The target is the transcriptional regulator MraZ.

Target sequence: MAFRGTFDYTLDAKNRLTVPAKFRASLSDGVVLAKRVAGCVAVWRPDDYDAYMQAALERFHPMSPEAEQLQRFFSANAHDTELDSAGRIMVPSFLLQHAALGKEVVVTGAGICLEVWDRGAWQEYNARLTDDVAAIQSRLGDAG

Starting binder sequence: SDPRSRELVRDVRVAGIRAIRDPGRLDDFERAVNEALDYAREVGDTRSGAEVFDARTIVRVLVNRKLAQ

This is the structural model for those sequences.
Amino acid sequence: MAFRGTFDYTLDAKNRLTVPAKFRASLSDGVVLAKRVAGCVAVWRPDDYDAYMQAALERFHPMSPEAEQLQRFFSANAHDTELDSAGRIMVPSFLLQHAALGKEVVVTGAGICLEVWDRGAWQEYNARLTDDVAAIQSRLGDAG
Amino acid sequence: SDPRSRELVRDVRVAGIRAIRDPGRLDDFERAVNEALDYAREVGDTRSGAEVFDARTIVRVLVNRKLAQ
Repeated sequence: MAFRGTFDYTLDAKNRLTVPAKFRASLSDGVVLAKRVAGCVAVWRPDDYDAYMQAALERFHPMSPEAEQLQRFFSANAHDTELDSAGRIMVPSFLLQHAALGKEVVVTGAGICLEVWDRGAWQEYNARLTDDVAAIQSRLGDAG
Repeated sequence: SDPRSRELVRDVRVAGIRAIRDPGRLDDFERAVNEALDYAREVGDTRSGAEVFDARTIVRVLVNRKLAQ
């Protein structure tokens, strides 16, 4: 089932993020934290991250320079972790820096993963997203 | 971002939704992806290019799972 919803949280002094309770069972067997192109941190089930990585690689020959670079990118920019007993995950500094996370964050569903955004960055991105979705829905309706 | 590049990203998203609904449209989706990536590269819009690549990857995961059912 897809990850859905939007939740406002504050990172604690150890940069731990509370995972919304509704998602903790889905993440009970491990978590992968990774960069997203949109300037946020993605929270993945390990099997879903592996599927995402494999789908990205299938466009290239396995031993090509492009495949090797992409494999290195996915491996170097991901952090395996797990929920603590209180349902929190510690966000490593390289991901805090990538997403420019302040203390106030938004956790939002992105279907196949969760995303963690700086609150200000989310507000700006979400405004553009609303406009983009309206345009997409209009074109789907036209094409039928 | 470049306005034309943004329009092509939206084209990719529309084609992706259609391919998830009907995997027989996957070839149309891949053509939309290639057009968007080629244009983003031509105009130096690396952010739109990365966004298209990400969107394509998600669509492929979802289509592959649908076909496995």

All structures and effects on binding described here come from computational prediction, and none has been measured in the laboratory.

## Variant 1

R10L and R56Y together rank higher than the starting design and give the new template. In binder helix 1, L10 gives up arginine's salt bridge to target D132 but lies against target I136 and R139. In helix 3, Y56 loses a hydrogen bond to the backbone of target A55, yet keeps contact with target R59 without placing a positive charge beside it. Nonpolar contact and relief of repulsion may outweigh the lost polar links, though neither edit is tested alone.

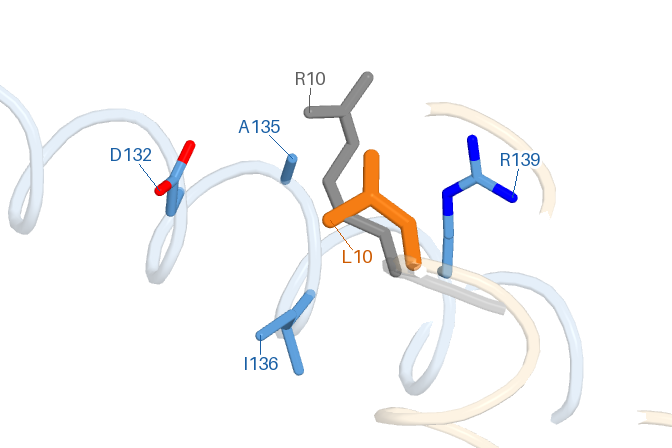
R10L near target D132, A135, I136 and R139, with the old side chain gray, the new one orange and target residues blue. Only one of the repeated predictions is pictured each time, with dashes for its possible hydrogen bonds; the discussion ignores those that don't recur across predictions.

## Variant 2

With L10D and R18L, the design ranks lower than the template. Binder D10 still reaches target R139 but leaves I136. Further along helix 1, L18 keeps target L140 while losing A143 and the hydrogen bond to the R139 backbone. Either loss could loosen this helix.

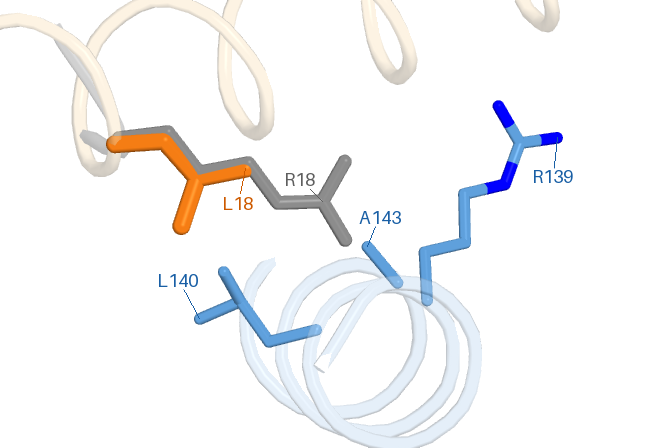
R18L beside target R139, L140 and A143.

## Variant 3

The combination L10G, L37R and A50S ranks worse. Without a side chain, binder G10 only grazes target R139. Binder R37, in helix 2, brings a positive charge close to target R59, while binder S50 stays against target V37. Binder F53 also loses target R59 and F60, so several changes could contribute.

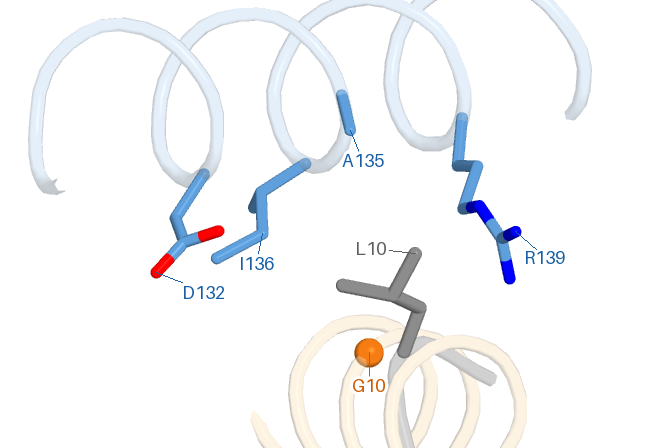
L10G with target D132, A135, I136 and R139.

## Variant 4

L10E, V33A and D54S rank far lower, and the complex cannot be modelled reliably. In the template, binder D54 on helix 3 forms a salt bridge with target R36 and a hydrogen bond with target Y52; serine is uncharged and probably too short to substitute. Binder V33 only brushes target R59, but the loss of L10 may also matter.

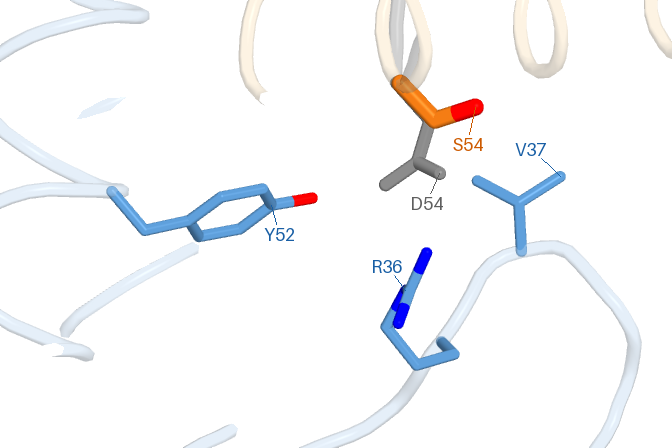
D54S overlaid on the template's pose, near target R36, V37 and Y52.

## Variant 5

R65A alone ranks far worse, leaving the binder's placement uncertain. The template's R65, late in helix 3, pairs with target D48. Alanine has neither the reach nor the charge, which suggests that this salt bridge is an important anchor.

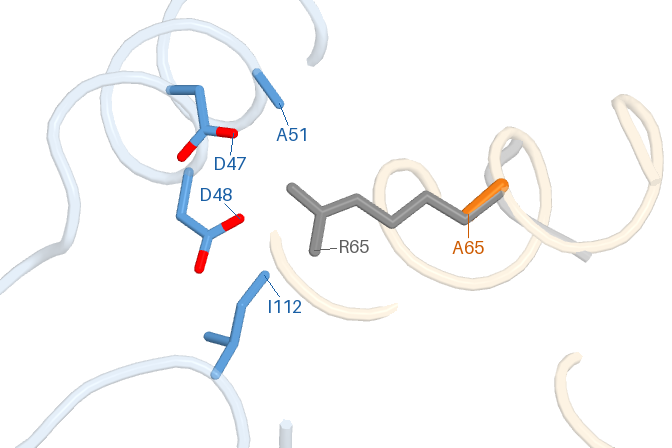
R65A overlaid on the template's pose, with target D47, D48, A51 and I112.

## Variant 6

A design carrying L10K, V14D and R65N ranks much lower, with no dependable binding arrangement. Charges replace binder L10 and V14 over the nonpolar surface around target I136 and L140, and neutral N65 cannot form the salt bridge to target D48. Losing R65 may be enough to explain the result.

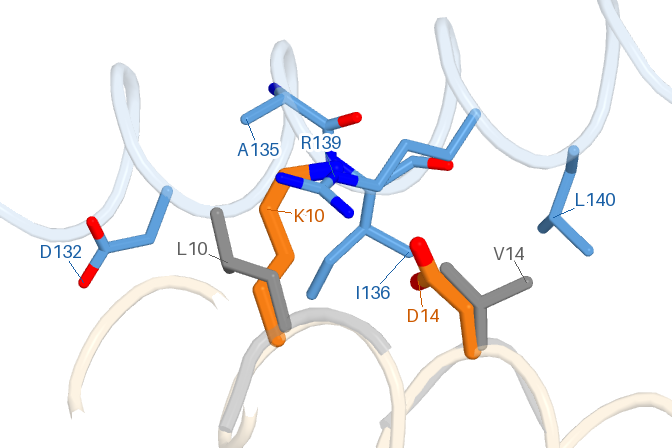
V14D and L10K overlaid on the template's pose, near target D132, A135, I136, R139 and L140.

## Variant 7

L37F with A50M ranks far worse. Binder F37 makes no consistent contact, where leucine just reached target R59. Binder M50 still meets target V37, but binder F53 trades target R59 and F60 for F74, and binder V61 loses target A51. The added bulk may shift how helix 3 sits.

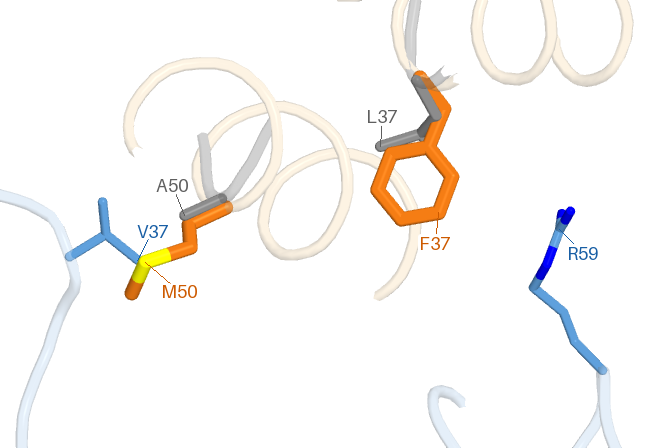
A50M and L37F with target V37 and R59.

## Variant 8

R18M, I58V and R65T rank far below the template, and the predicted pose is unreliable. Methionine lacks the group through which binder R18 bonds to the backbone of target R139, and binder V58 offers less surface to target Y52. The salt bridge from binder R65 is also removed again, so the other edits cannot be judged separately.

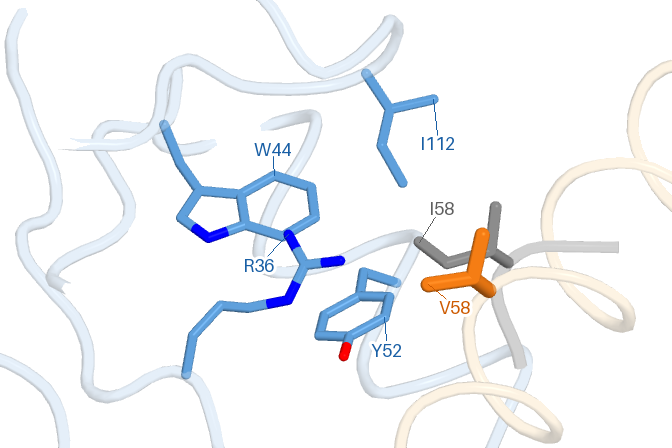
I58V among target R36, W44, Y52 and I112.

## Variant 9

T57I ranks about level with the template and is not kept. Binder I57, in helix 3, touches target Y52, A55 and A56, just as threonine does. Elsewhere, binder R6 and L10 gain contact with target D132 while binder F53 loses target R59. The site appears to accept either branched side chain.

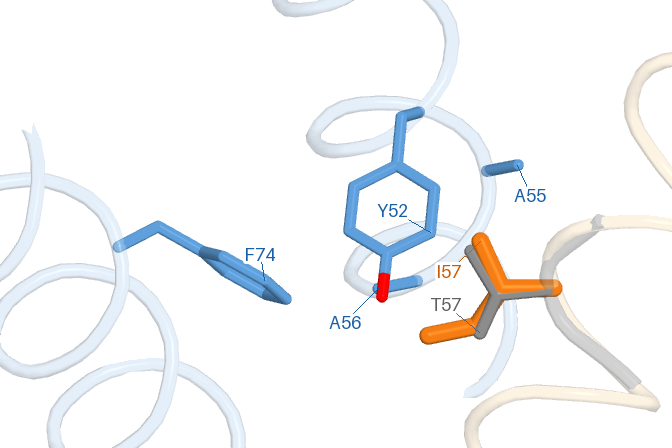
T57I beside target Y52, A55, A56 and F74.

## Variant 10

N64R leaves the ranking essentially unchanged, and the template stays. Binder N64 only skims target E58, whereas R64 forms a salt bridge with it. Binder R6 and L10 again pick up target D132. These added contacts bring no clear predicted benefit, perhaps because water competes with an exposed charge pair.

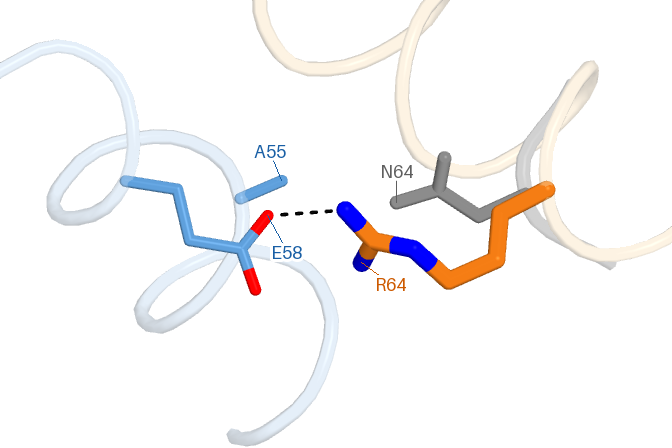
N64R near target A55 and E58.

## Variant 11

The pair D11W and Y56N ranks much worse, and no trustworthy complex emerges. Tryptophan removes the salt bridge from binder D11 to target R139, and asparagine removes the binder ring resting against target R59. Each target arginine loses a suitable partner, and either loss might be responsible.

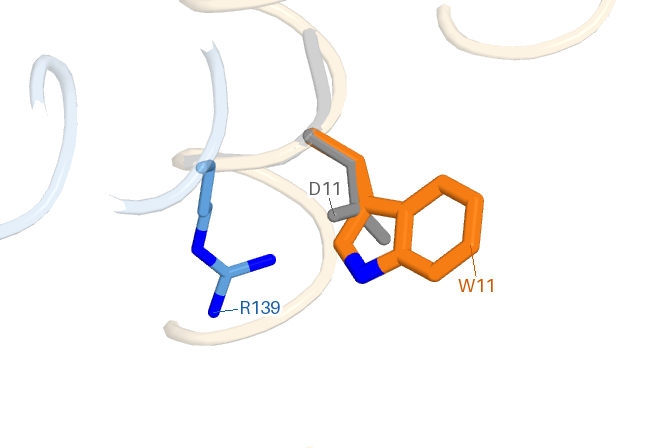
D11W overlaid on the template's pose, beside target R139.

## Variant 12

V14A ranks better and becomes the template. Binder A14 keeps target R139 and L140 but no longer touches I136, while binder L10 gains target D132. A smaller nonpolar side chain may let helix 1 settle more comfortably, although the contacts alone do not establish this.

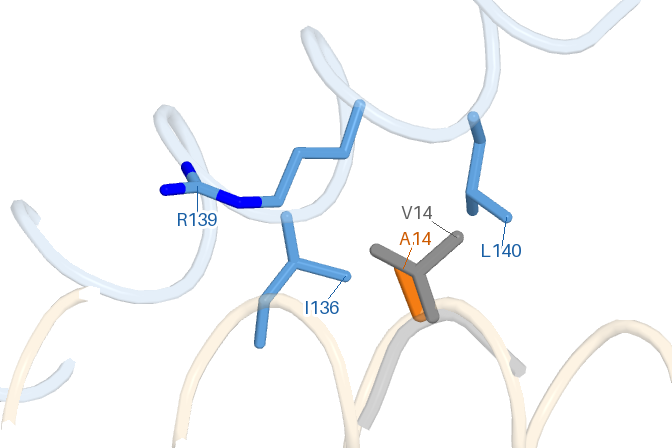
V14A facing target I136, R139 and L140.

## Variant 13

Together, A50I and V61T rank lower than the new template. Binder I50 keeps target V37. Binder T61 keeps target A51 but loses I112, which binder I58 and L62 now touch. A hydroxyl may suit this nonpolar patch poorly, or the larger residue at binder position 50 may crowd the interface.

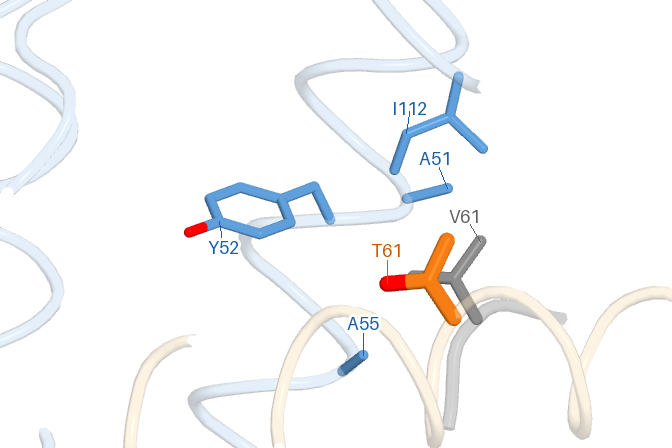
V61T with target A51, Y52, A55 and I112.

## Variant 14

N34D, V52A and T57I rank higher, and all are carried forward. In helix 2, binder D34 turns a hydrogen bond with target R59 into a salt bridge. Binder position 52 has no persistent target contact before or after, and binder I57 retains target Y52, A55 and A56. Since T57I alone made little difference on the earlier template, the new charge pair is a plausible cause, but it is not isolated.

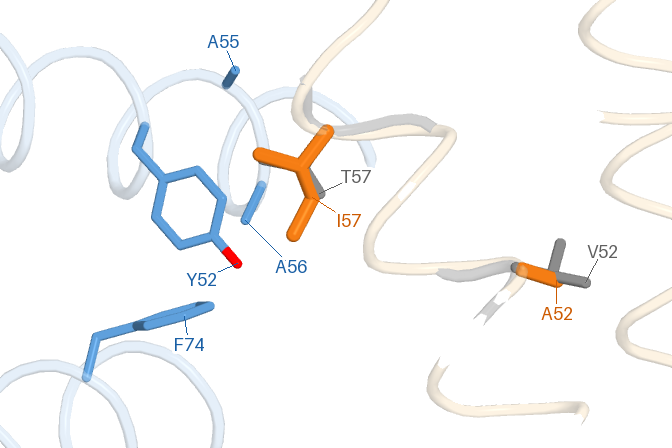
T57I and V52A near target Y52, A55, A56 and F74.

## Variant 15

With D54H, Y56F and I58N, the design ranks far lower and its pose becomes doubtful. Histidine removes the binder's negative charge opposite target R36, and polar asparagine replaces the isoleucine nestled against target Y52 and I112. Binder F56 preserves an aromatic ring, so it seems the mildest of these edits.

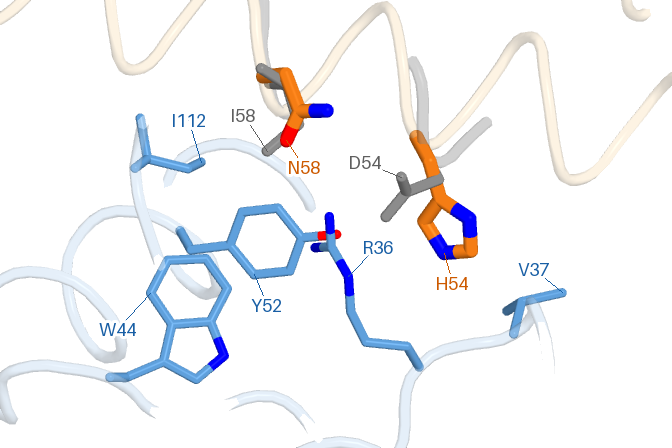
D54H and I58N overlaid on the template's pose, with target R36, V37, W44, Y52 and I112.

## Variant 16

E30R plus N64R ranks worse. Binder R64 swaps the template's hydrogen bond to target E58 for a salt bridge, and binder position 30 has no lasting target contact with either residue. The contacts do not explain the drop. N64R alone was neutral earlier, which casts some suspicion on E30R, though the template has since changed.

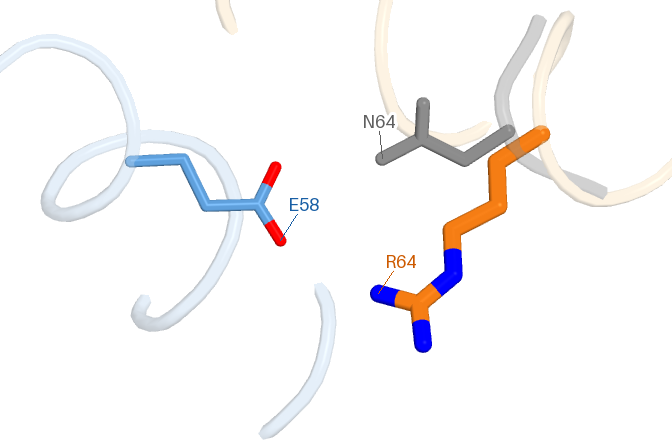
N64R beside target E58.

## Final design

Variant 14 is the best overall, carrying R10L, V14A, N34D, V52A, R56Y and T57I. It ranks far higher than the starting design, and its interface is predicted with confidence.

Final binder sequence: SDPRSRELVLDVRAAGIRAIRDPGRLDDFERAVDEALDYAREVGDTRSGAEAFDAYIIVRVLVNRKLAQ

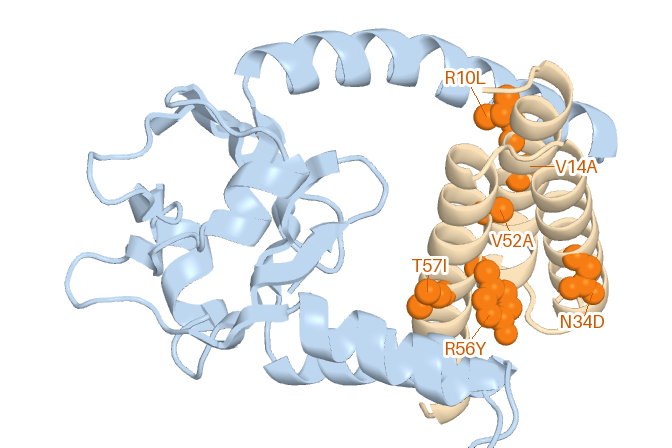
The final complex, with the target pale blue, the binder pale orange and side chains that differ from the start as orange spheres.

## What this target wants

The predictions favor a binder helix 3 with a nonpolar face flanked by matched charges. Binder F53, I57, I58 and V61 cover target A51, Y52, A55, A56, F60, L70 and I112, and threonine also serves at binder position 57. Binder R65, paired with target D48, has the clearest support, since removing it alone ranks far worse. Binder D54, meeting target R36 and Y52, also looks important, though it is only changed alongside other edits.

On helix 1, the predictions favor leucine at binder position 10 and small alanine at 14, over the surface formed by target I136, R139 and L140. Binder D11 and R18 hold the side chain and backbone of target R139. Around target R59, the preferred designs offer an aromatic ring at binder position 56 and an acid at 34.

The lower-ranking combinations argue against positive charge near target R59, polar or charged replacements at binder positions 10, 14, 58 and 61, and anything larger than alanine at 50. Not every salt bridge is worth adding: arginine at binder position 64 gains one with no predicted improvement in binding.